A binder for this site on the polymerase beta nucleotidyltransferase domain-containing protein from Bacillota has to match two kinds of surface at once. One is a helix on which nonpolar and charged side chains lie side by side. The other is a loop running into a strand, which presents an aromatic ring and exposed backbone groups. The problem is to cover the nonpolar surface without stranding polar groups away from water or a partner.

Target sequence: MNEAENIINEIKEKLIDTINPKAIILFGSTAKNDNDENSDIDLLIIWDGVEDLNNVQRRIKLREIIGFVNKPLDILTYTSDELKQVIKDDRSFTATIIKEGKIIYG

Starting design, a 78-residue minibinder: QLFLAFIKNFQSLYTIFLESYYDNDDEDDVEKDFKHLVILMNKYAKKTSAKNPYFKQIQKFFLRLMKKLLKKKKKKKQ

Backbone model:
Amino acid sequence: MNEAENIINEIKEKLIDTINPKAIILFGSTAKNDNDENSDIDLLIIWDGVEDLNNVQRRIKLREIIGFVNKPLDILTYTSDELKQVIKDDRSFTATIIKEGKIIYG
Amino acid sequence: QLFLAFIKNFQSLYTIFLESYYDNDDEDDVEKDFKHLVILMNKYAKKTSAKNPYFKQIQKFFLRLMKKLLKKKKKKKQ
């Protein structure tokens, strides 16, 4: 199991144990099994039940839960309702993530 | 690799601050976001600073930028 897979599994466990998100989708070069040593970890996290936090605040909370990672990490997040609105444009970046990403939880 | 991951993660945290700063008119919310991001940046610096002195300089640079922006946001409300 390579270093990226170990980091991704640790992130997955932390998120499940704290917020139990609806889904975790891996995207970008790591999702395509392009194991470049410099590859970013790119995650889309579908997280419901947080209506009192805006998107910025949700991303900060996710970073607090995940903590330090020794790889570049990008986090996107939506509630289920936000996701439905964003993917109405099937050419949006998020719609591409849903089509091409790897569902690692949910 | 450690250096690149550190830089990119700090840039990501700074980008989150910029979104808070530009998209939120409530300065108290922006200040709360700032405080959380400082804690995150400190955690990264703790994990890395003993091995690379440039990480402290990078941390100070981003903190200074964020503090200046936060000060501007409070000034506009006055």

The binder's first helix runs past the target's K71 and P72 toward R63, I60 and R59, while its second lies against I60, E64 and F68. All structures and binding effects described here are computed, not measured.

## Trial 1: L2K and L4V

The binder's L2 grazes the target's F68 and N70, and L4 has no lasting contact. With L2K and L4V, the variant scores level with the starting design, which is retained. K2 only brushes N70 and V4 stays clear of the target, so these positions probably contribute little.

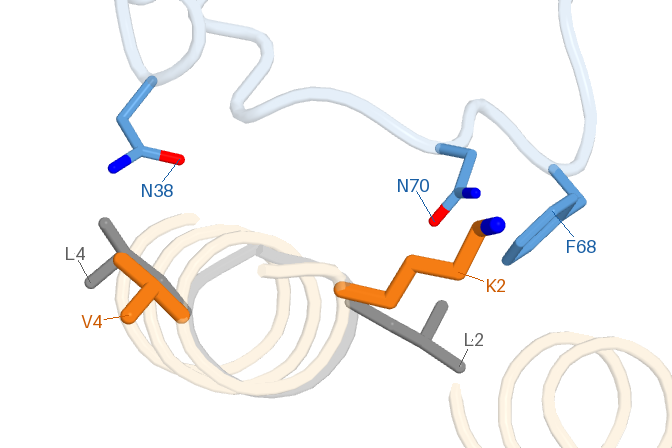
L2K and L4V near the target's N38, F68 and N70, with old side chains in gray, new ones in orange and target residues in blue. The close-ups each come from a single predicted structure, whose polar contacts are dashed; the description keeps to bonds found in a majority of the models.

## Trial 2: L2Y and Y44P

L2Y is paired with Y44P, which replaces a tyrosine that rests on the target's F68 and hydrogen-bonds to the V69 backbone. Predicted affinity decreases sharply, and no reliable binding arrangement emerges. Proline is the likelier cause, since it removes the aromatic side chain and tends to disrupt a helix, but the changes are not tested separately.

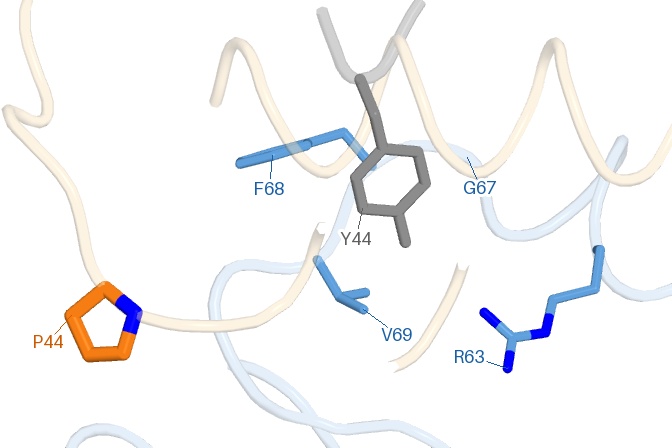
Y44P laid onto the earlier design's pose, with the target's R63, G67, F68 and V69.

## Trial 3: H36R

In the binder's second helix, H36 lies against the target's I60 and E64 and hydrogen-bonds to the latter. H36R scores above the starting design and becomes the best design so far. R36 keeps the I60 contact and forms a salt bridge with E64. Arginine plausibly suits this mixed surface because its hydrocarbon stem can cover the isoleucine while its tip, more reliably positive than histidine, meets the carboxylate.

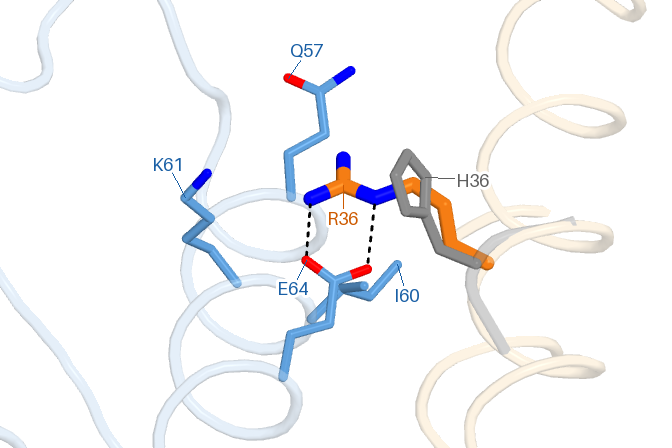
H36R beside the target's Q57, I60, K61 and E64.

## Trial 4: N24E and R36M

N24E alters a binder loop residue that skims the target's N54, and R36M replaces the arginine touching I60 and E64. Together they score below the best design so far. E24 hydrogen-bonds to N54, but M36 hardly reaches I60 or E64. Contacts also shift along the target's loop, where the binder's Y44 loses its bond to V69. The missing salt bridge is a likely cost.

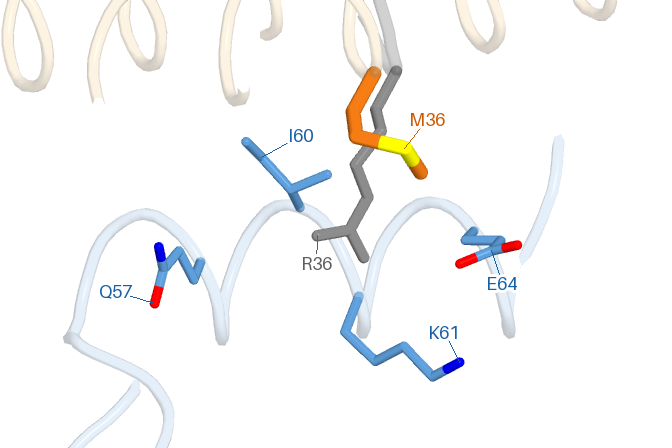
R36M with the target's Q57, I60, K61 and E64.

## Trial 5: N24E

N24E now appears alone, again replacing a faint contact with the target's N54. Predicted affinity is essentially unchanged, and the change is not kept. The hydrogen bond to N54 forms again, perhaps gaining little because water serves these groups about as well. This points to R36M as the source of the loss in trial 4.

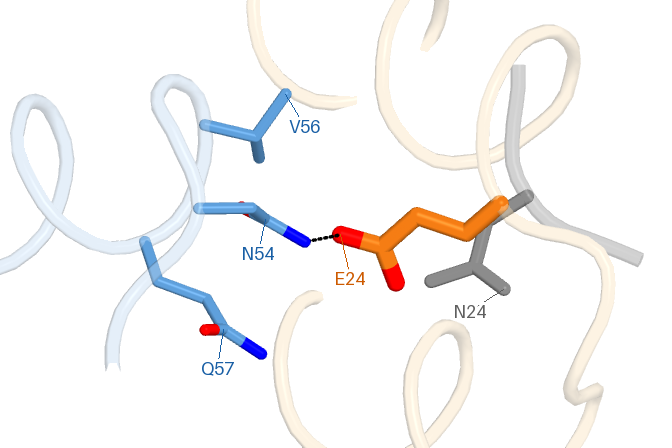
N24E near the target's N54, V56 and Q57.

## Trial 6: Y44L

Y44L puts leucine in place of the tyrosine that contacts the target's F68 and V69 backbone. Predicted affinity decreases. L44 still leans on F68 but makes no hydrogen bond to V69. Nonpolar contact alone seems insufficient here, although the loss could reflect either tyrosine's broad ring or its hydroxyl.

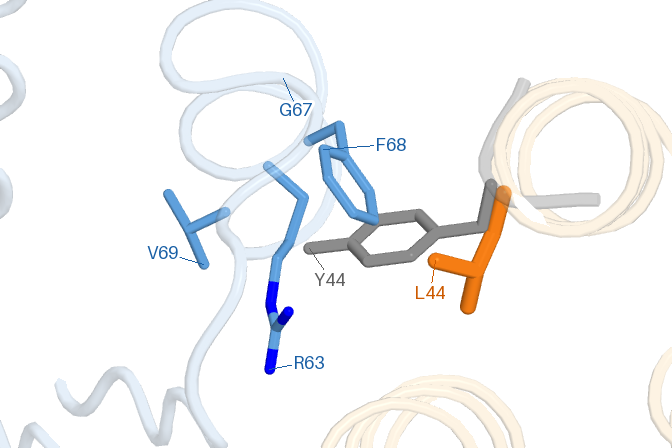
Y44L with the target's R63, G67, F68 and V69.

## Trial 7: A5L

The binder's A5 sits against the target's K71 and P72. Enlarging it with A5L gives a variant that scores below the best design so far. L5 keeps these contacts and also reaches N70. The first helix probably needs to approach this loop closely, and a bulkier side chain may hinder that even while touching more of it.

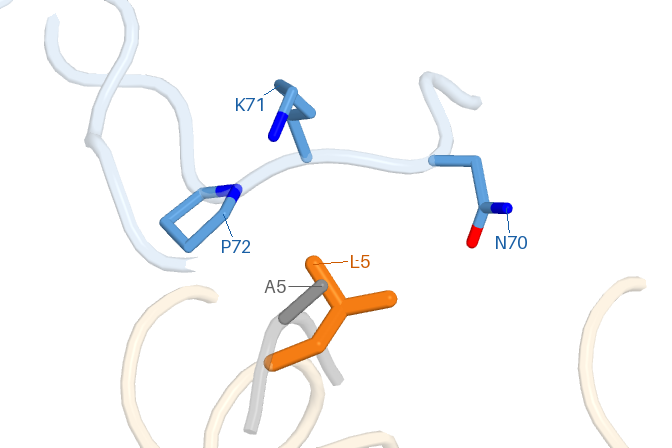
A5L against the target's N70, K71 and P72.

## Trial 8: Q1D and K47F

Q1D changes the binder's first residue, which just reaches the target's N38, and K47F changes a lysine lying on F68. The pair leaves predicted affinity about where it was and is set aside. D1 remains marginal, F47 lies on F68, and the binder's Y44 gains a hydrogen bond to the G67 backbone. Placing another ring beside F68 brings no evident advantage in this combination.

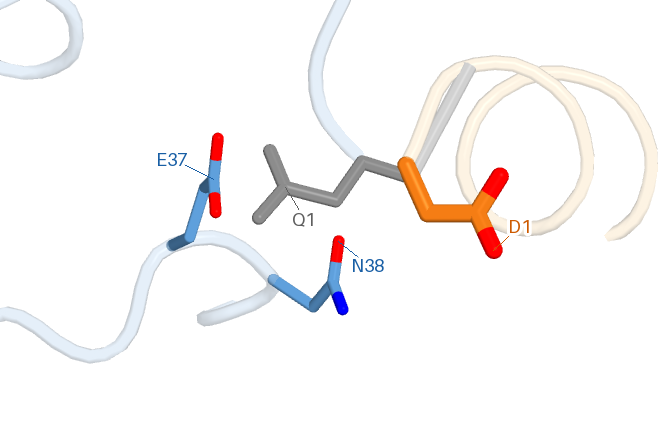
Q1D near the target's E37 and N38.

## Trial 9: K47R

K47R exchanges the lysine on the target's F68 for another long, positive side chain. It scores on a par with the best design so far, so lysine stays. R47 rests on F68 in turn, suggesting that this contact is undemanding about the side chain that supplies it.

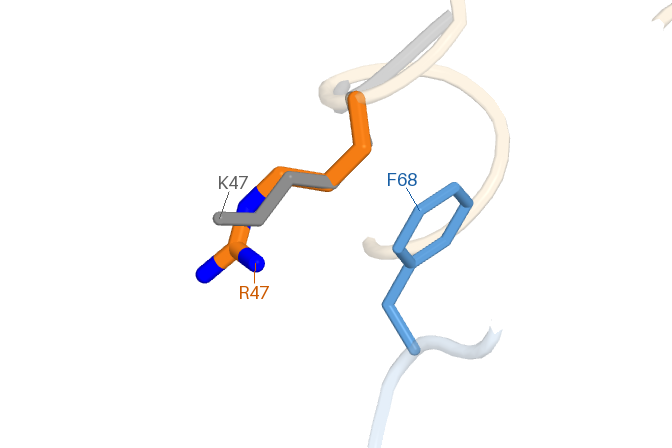
K47R beside the target's F68.

## Trial 10: I16T and S20W

In the binder's first helix, I16 contacts the target's I60, and S20 grazes V56. With I16T and S20W, predicted affinity decreases steeply. The variant cannot be placed on the target with confidence, so its contacts are unknown. Threonine may weaken the nonpolar contact with I60, tryptophan may crowd V56, or both may contribute.

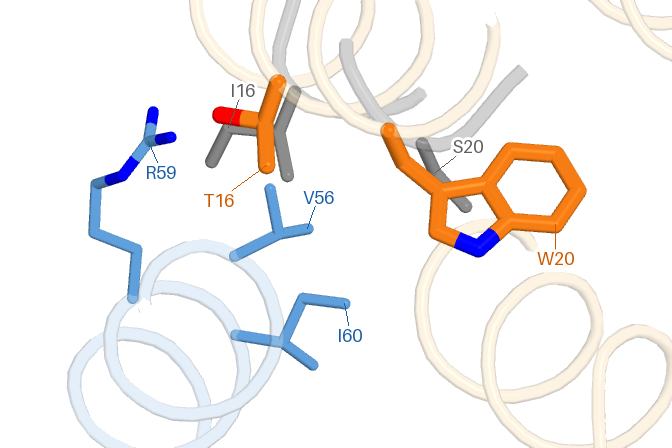
I16T and S20W with the target's V56, R59 and I60.

## Trial 11: L40F

The binder's L40 nestles against the target's R63 and E64. L40F scores below the best design so far. F40 keeps both neighbours and extends to G67, while the binder's L2 settles against N70. These added contacts do not explain the loss, though a rigid ring may fit the space less comfortably than leucine.

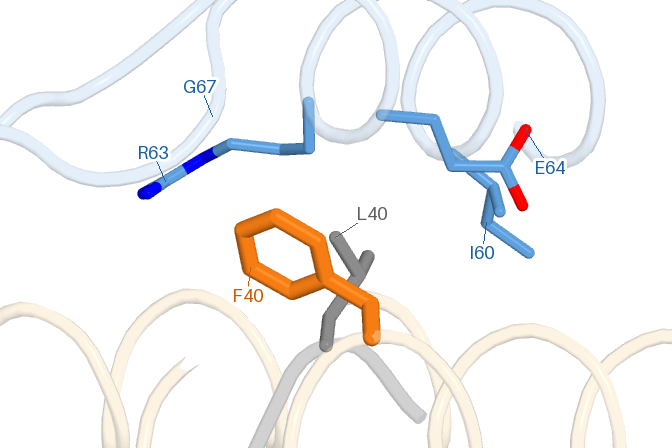
L40F among the target's I60, R63, E64 and G67.

## Trial 12: A5I and I16H

A5I enlarges the alanine against the target's K71 and P72, and I16H replaces the isoleucine on I60. The variant scores far below the best design so far. I5 adds contact with N70, H16 lies on R59 instead of I60, and the binder's N24 gains a hydrogen bond to N54. Crowding at position 5, as suspected for leucine, and lost nonpolar cover on I60 could both matter.

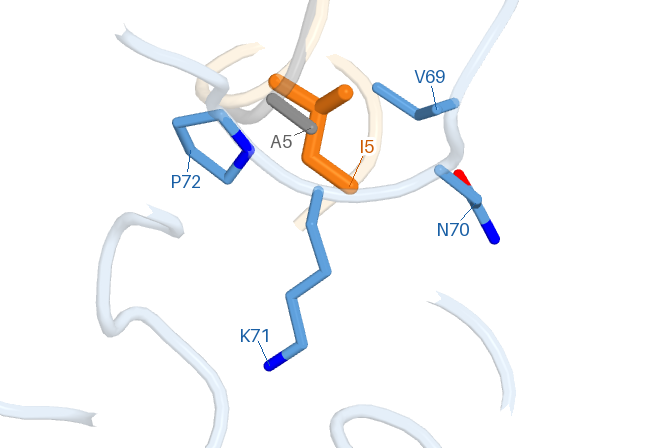
A5I with the target's V69, N70, K71 and P72.

## Trial 13: L37A and K56Q

L37A shortens a leucine that touches the target's I60, while K56Q alters a residue in the binder's third helix with no persistent target contact. A large decrease in predicted affinity follows. Neither new residue engages the target, and the loop contacts shift, with the binder's Y44 losing its V69 bond and K47 leaving F68. A gap beside I60 is the more direct explanation, though K56Q could affect the binder's own fold.

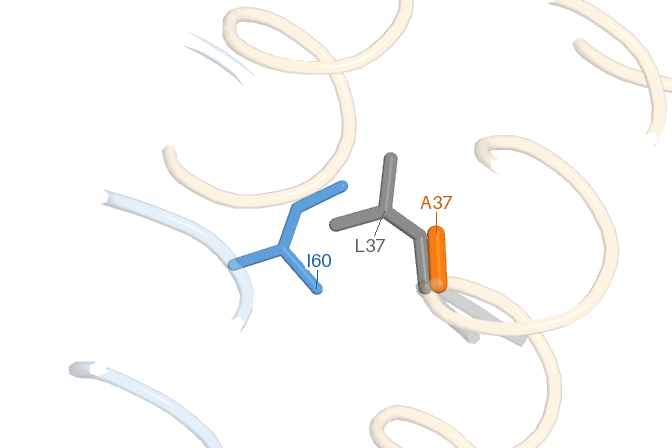
L37A opposite the target's I60.

## Trial 14: A5G

A5G removes the methyl group that meets the target's K71 and P72. Predicted affinity holds steady, and alanine is retained. G5 only brushes P72. Taken with the leucine and isoleucine variants, this suggests that small size matters more here than the contact itself.

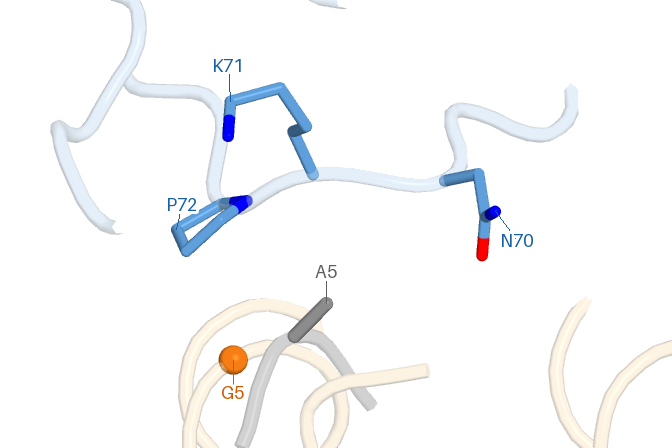
A5G beside the target's N70, K71 and P72.

## Trial 15: N9W and S20L

The binder's N9 hydrogen-bonds to the target backbone at V69, K71 and L73, and S20 lightly touches V56. N9W with S20L scores far below the best design so far. W9 loses those bonds and merely grazes R63, while L20 remains marginal at V56. Asparagine's compact amide can both donate and accept hydrogen bonds, which tryptophan cannot imitate. Its loss probably dominates, although S20L is not tested alone.

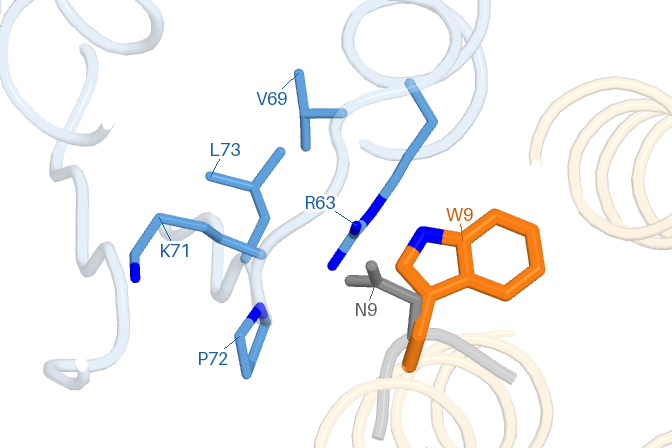
N9W with the target's R63, V69, K71, P72 and L73.

## Trial 16: I16L and K47Q

I16L reshapes the side chain on the target's I60, and K47Q removes the charge from the one on F68. Predicted affinity increases, and both changes carry forward into the best design so far. L16 spans R59 and I60, while Q47 scarcely touches F68. Leucine may fit better while staying nonpolar, and it favors helices more than isoleucine does, but neither change is isolated.

Elsewhere, the binder's L2 settles on F68, A5 trades P72 for N70, and Y44 trades its V69 bond for contact with G67. The same shifts occur in trials 4 and 13, so they are unlikely to explain the gain.

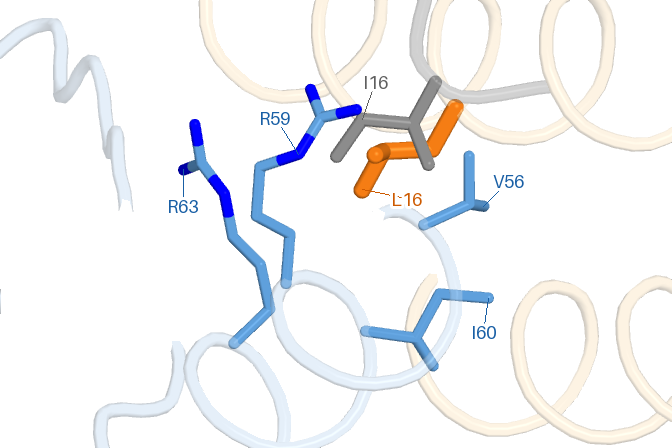
I16L with the target's V56, R59, I60 and R63.

## Trial 17: D29E

The binder's D29, in the second helix, hydrogen-bonds to the target's Q57. Lengthening it with D29E makes no appreciable difference to predicted affinity, and the change is dropped. E29 keeps the bond, and the binder's D33 also bonds to Q57. Either acid appears able to reach this partner.

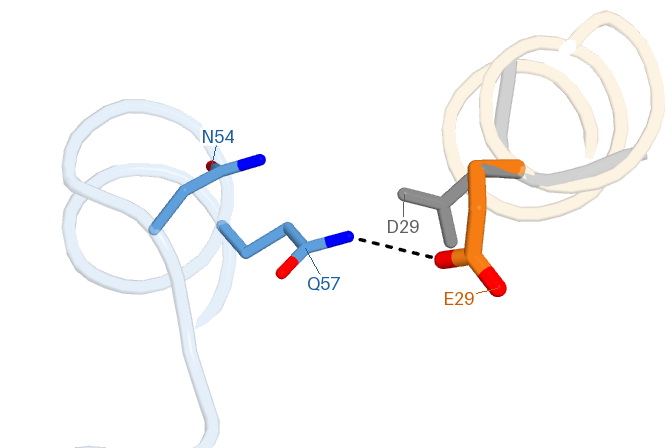
D29E near the target's N54 and Q57.

## Trial 18: Q1S

Q1S shortens a terminal residue that skims the target's N38 and N70. The variant scores about the same as the best design so far and is not adopted. S1 faintly touches E37 as well as those residues, as might be expected of a loosely held chain end.

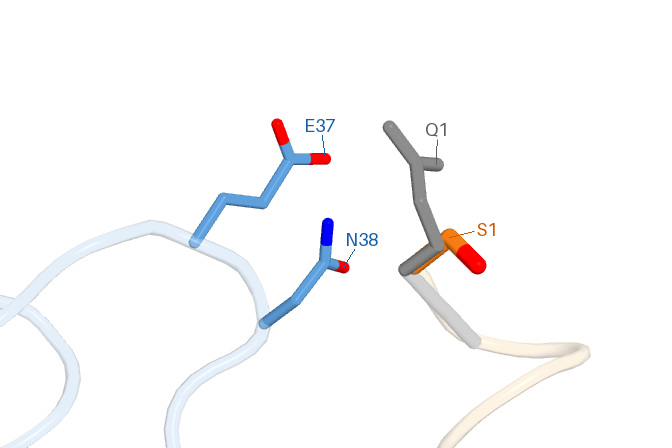
Q1S near the target's E37 and N38.

## Trial 19: D29E and K77Q

D29E again replaces the aspartate bonded to the target's Q57, now alongside K77Q, at a third-helix position clear of the target. Predicted affinity shows no real change, and neither is kept. E29 preserves the hydrogen bond and Q77 makes no lasting contact, consistent with an interface left much as it was.

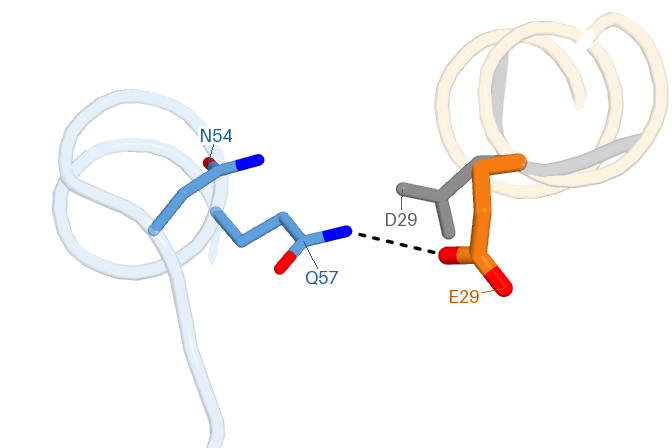
D29E with the target's N54 and Q57.

## What the target asks of a binder

The best design overall comes from trial 16 and carries I16L, H36R and K47Q. It scores above the starting design, and its interface is modelled with confidence.

Final design: QLFLAFIKNFQSLYTLFLESYYDNDDEDDVEKDFKRLVILMNKYAKQTSAKNPYFKQIQKFFLRLMKKLLKKKKKKKQ

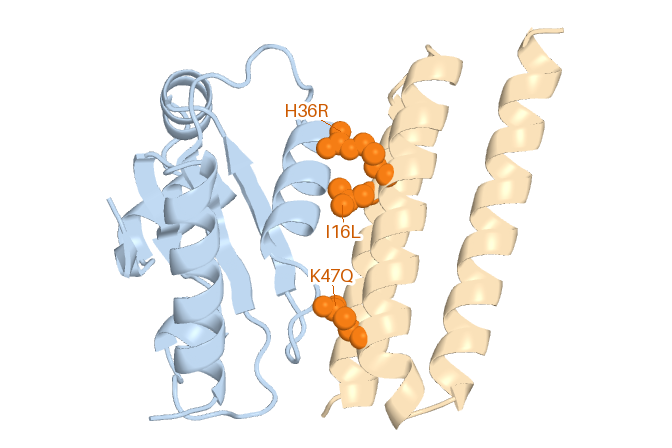
The final complex, with the target in pale blue, the binder in pale orange and side chains that differ from the start as orange spheres.

Along the target's helix, the predictions favor nonpolar cover for I60, supplied by leucines at binder positions 16 and 37. Arginine at 36 joins that cover and pairs with E64, and leucine is preferred to phenylalanine at 40, against R63 and E64. The binder's E19 also pairs with R59, and L13 lies on R63, though neither is varied.

Along the target's loop and strand, they favor asparagine at binder position 9 to bond with the backbone, a small residue at 5, and tyrosine at 44 against F68. Positions 1, 24, 29 and 47 appear more permissive.

The predictions argue against bulk at 5 or 40 and loss of the positive charge at 36. Evidence from paired changes also discourages polar residues at 16, shortening 37, tryptophan at 9 and proline at 44. Added contact alone is a poor guide at this site, where shape and a suitable chemical partner appear to matter more.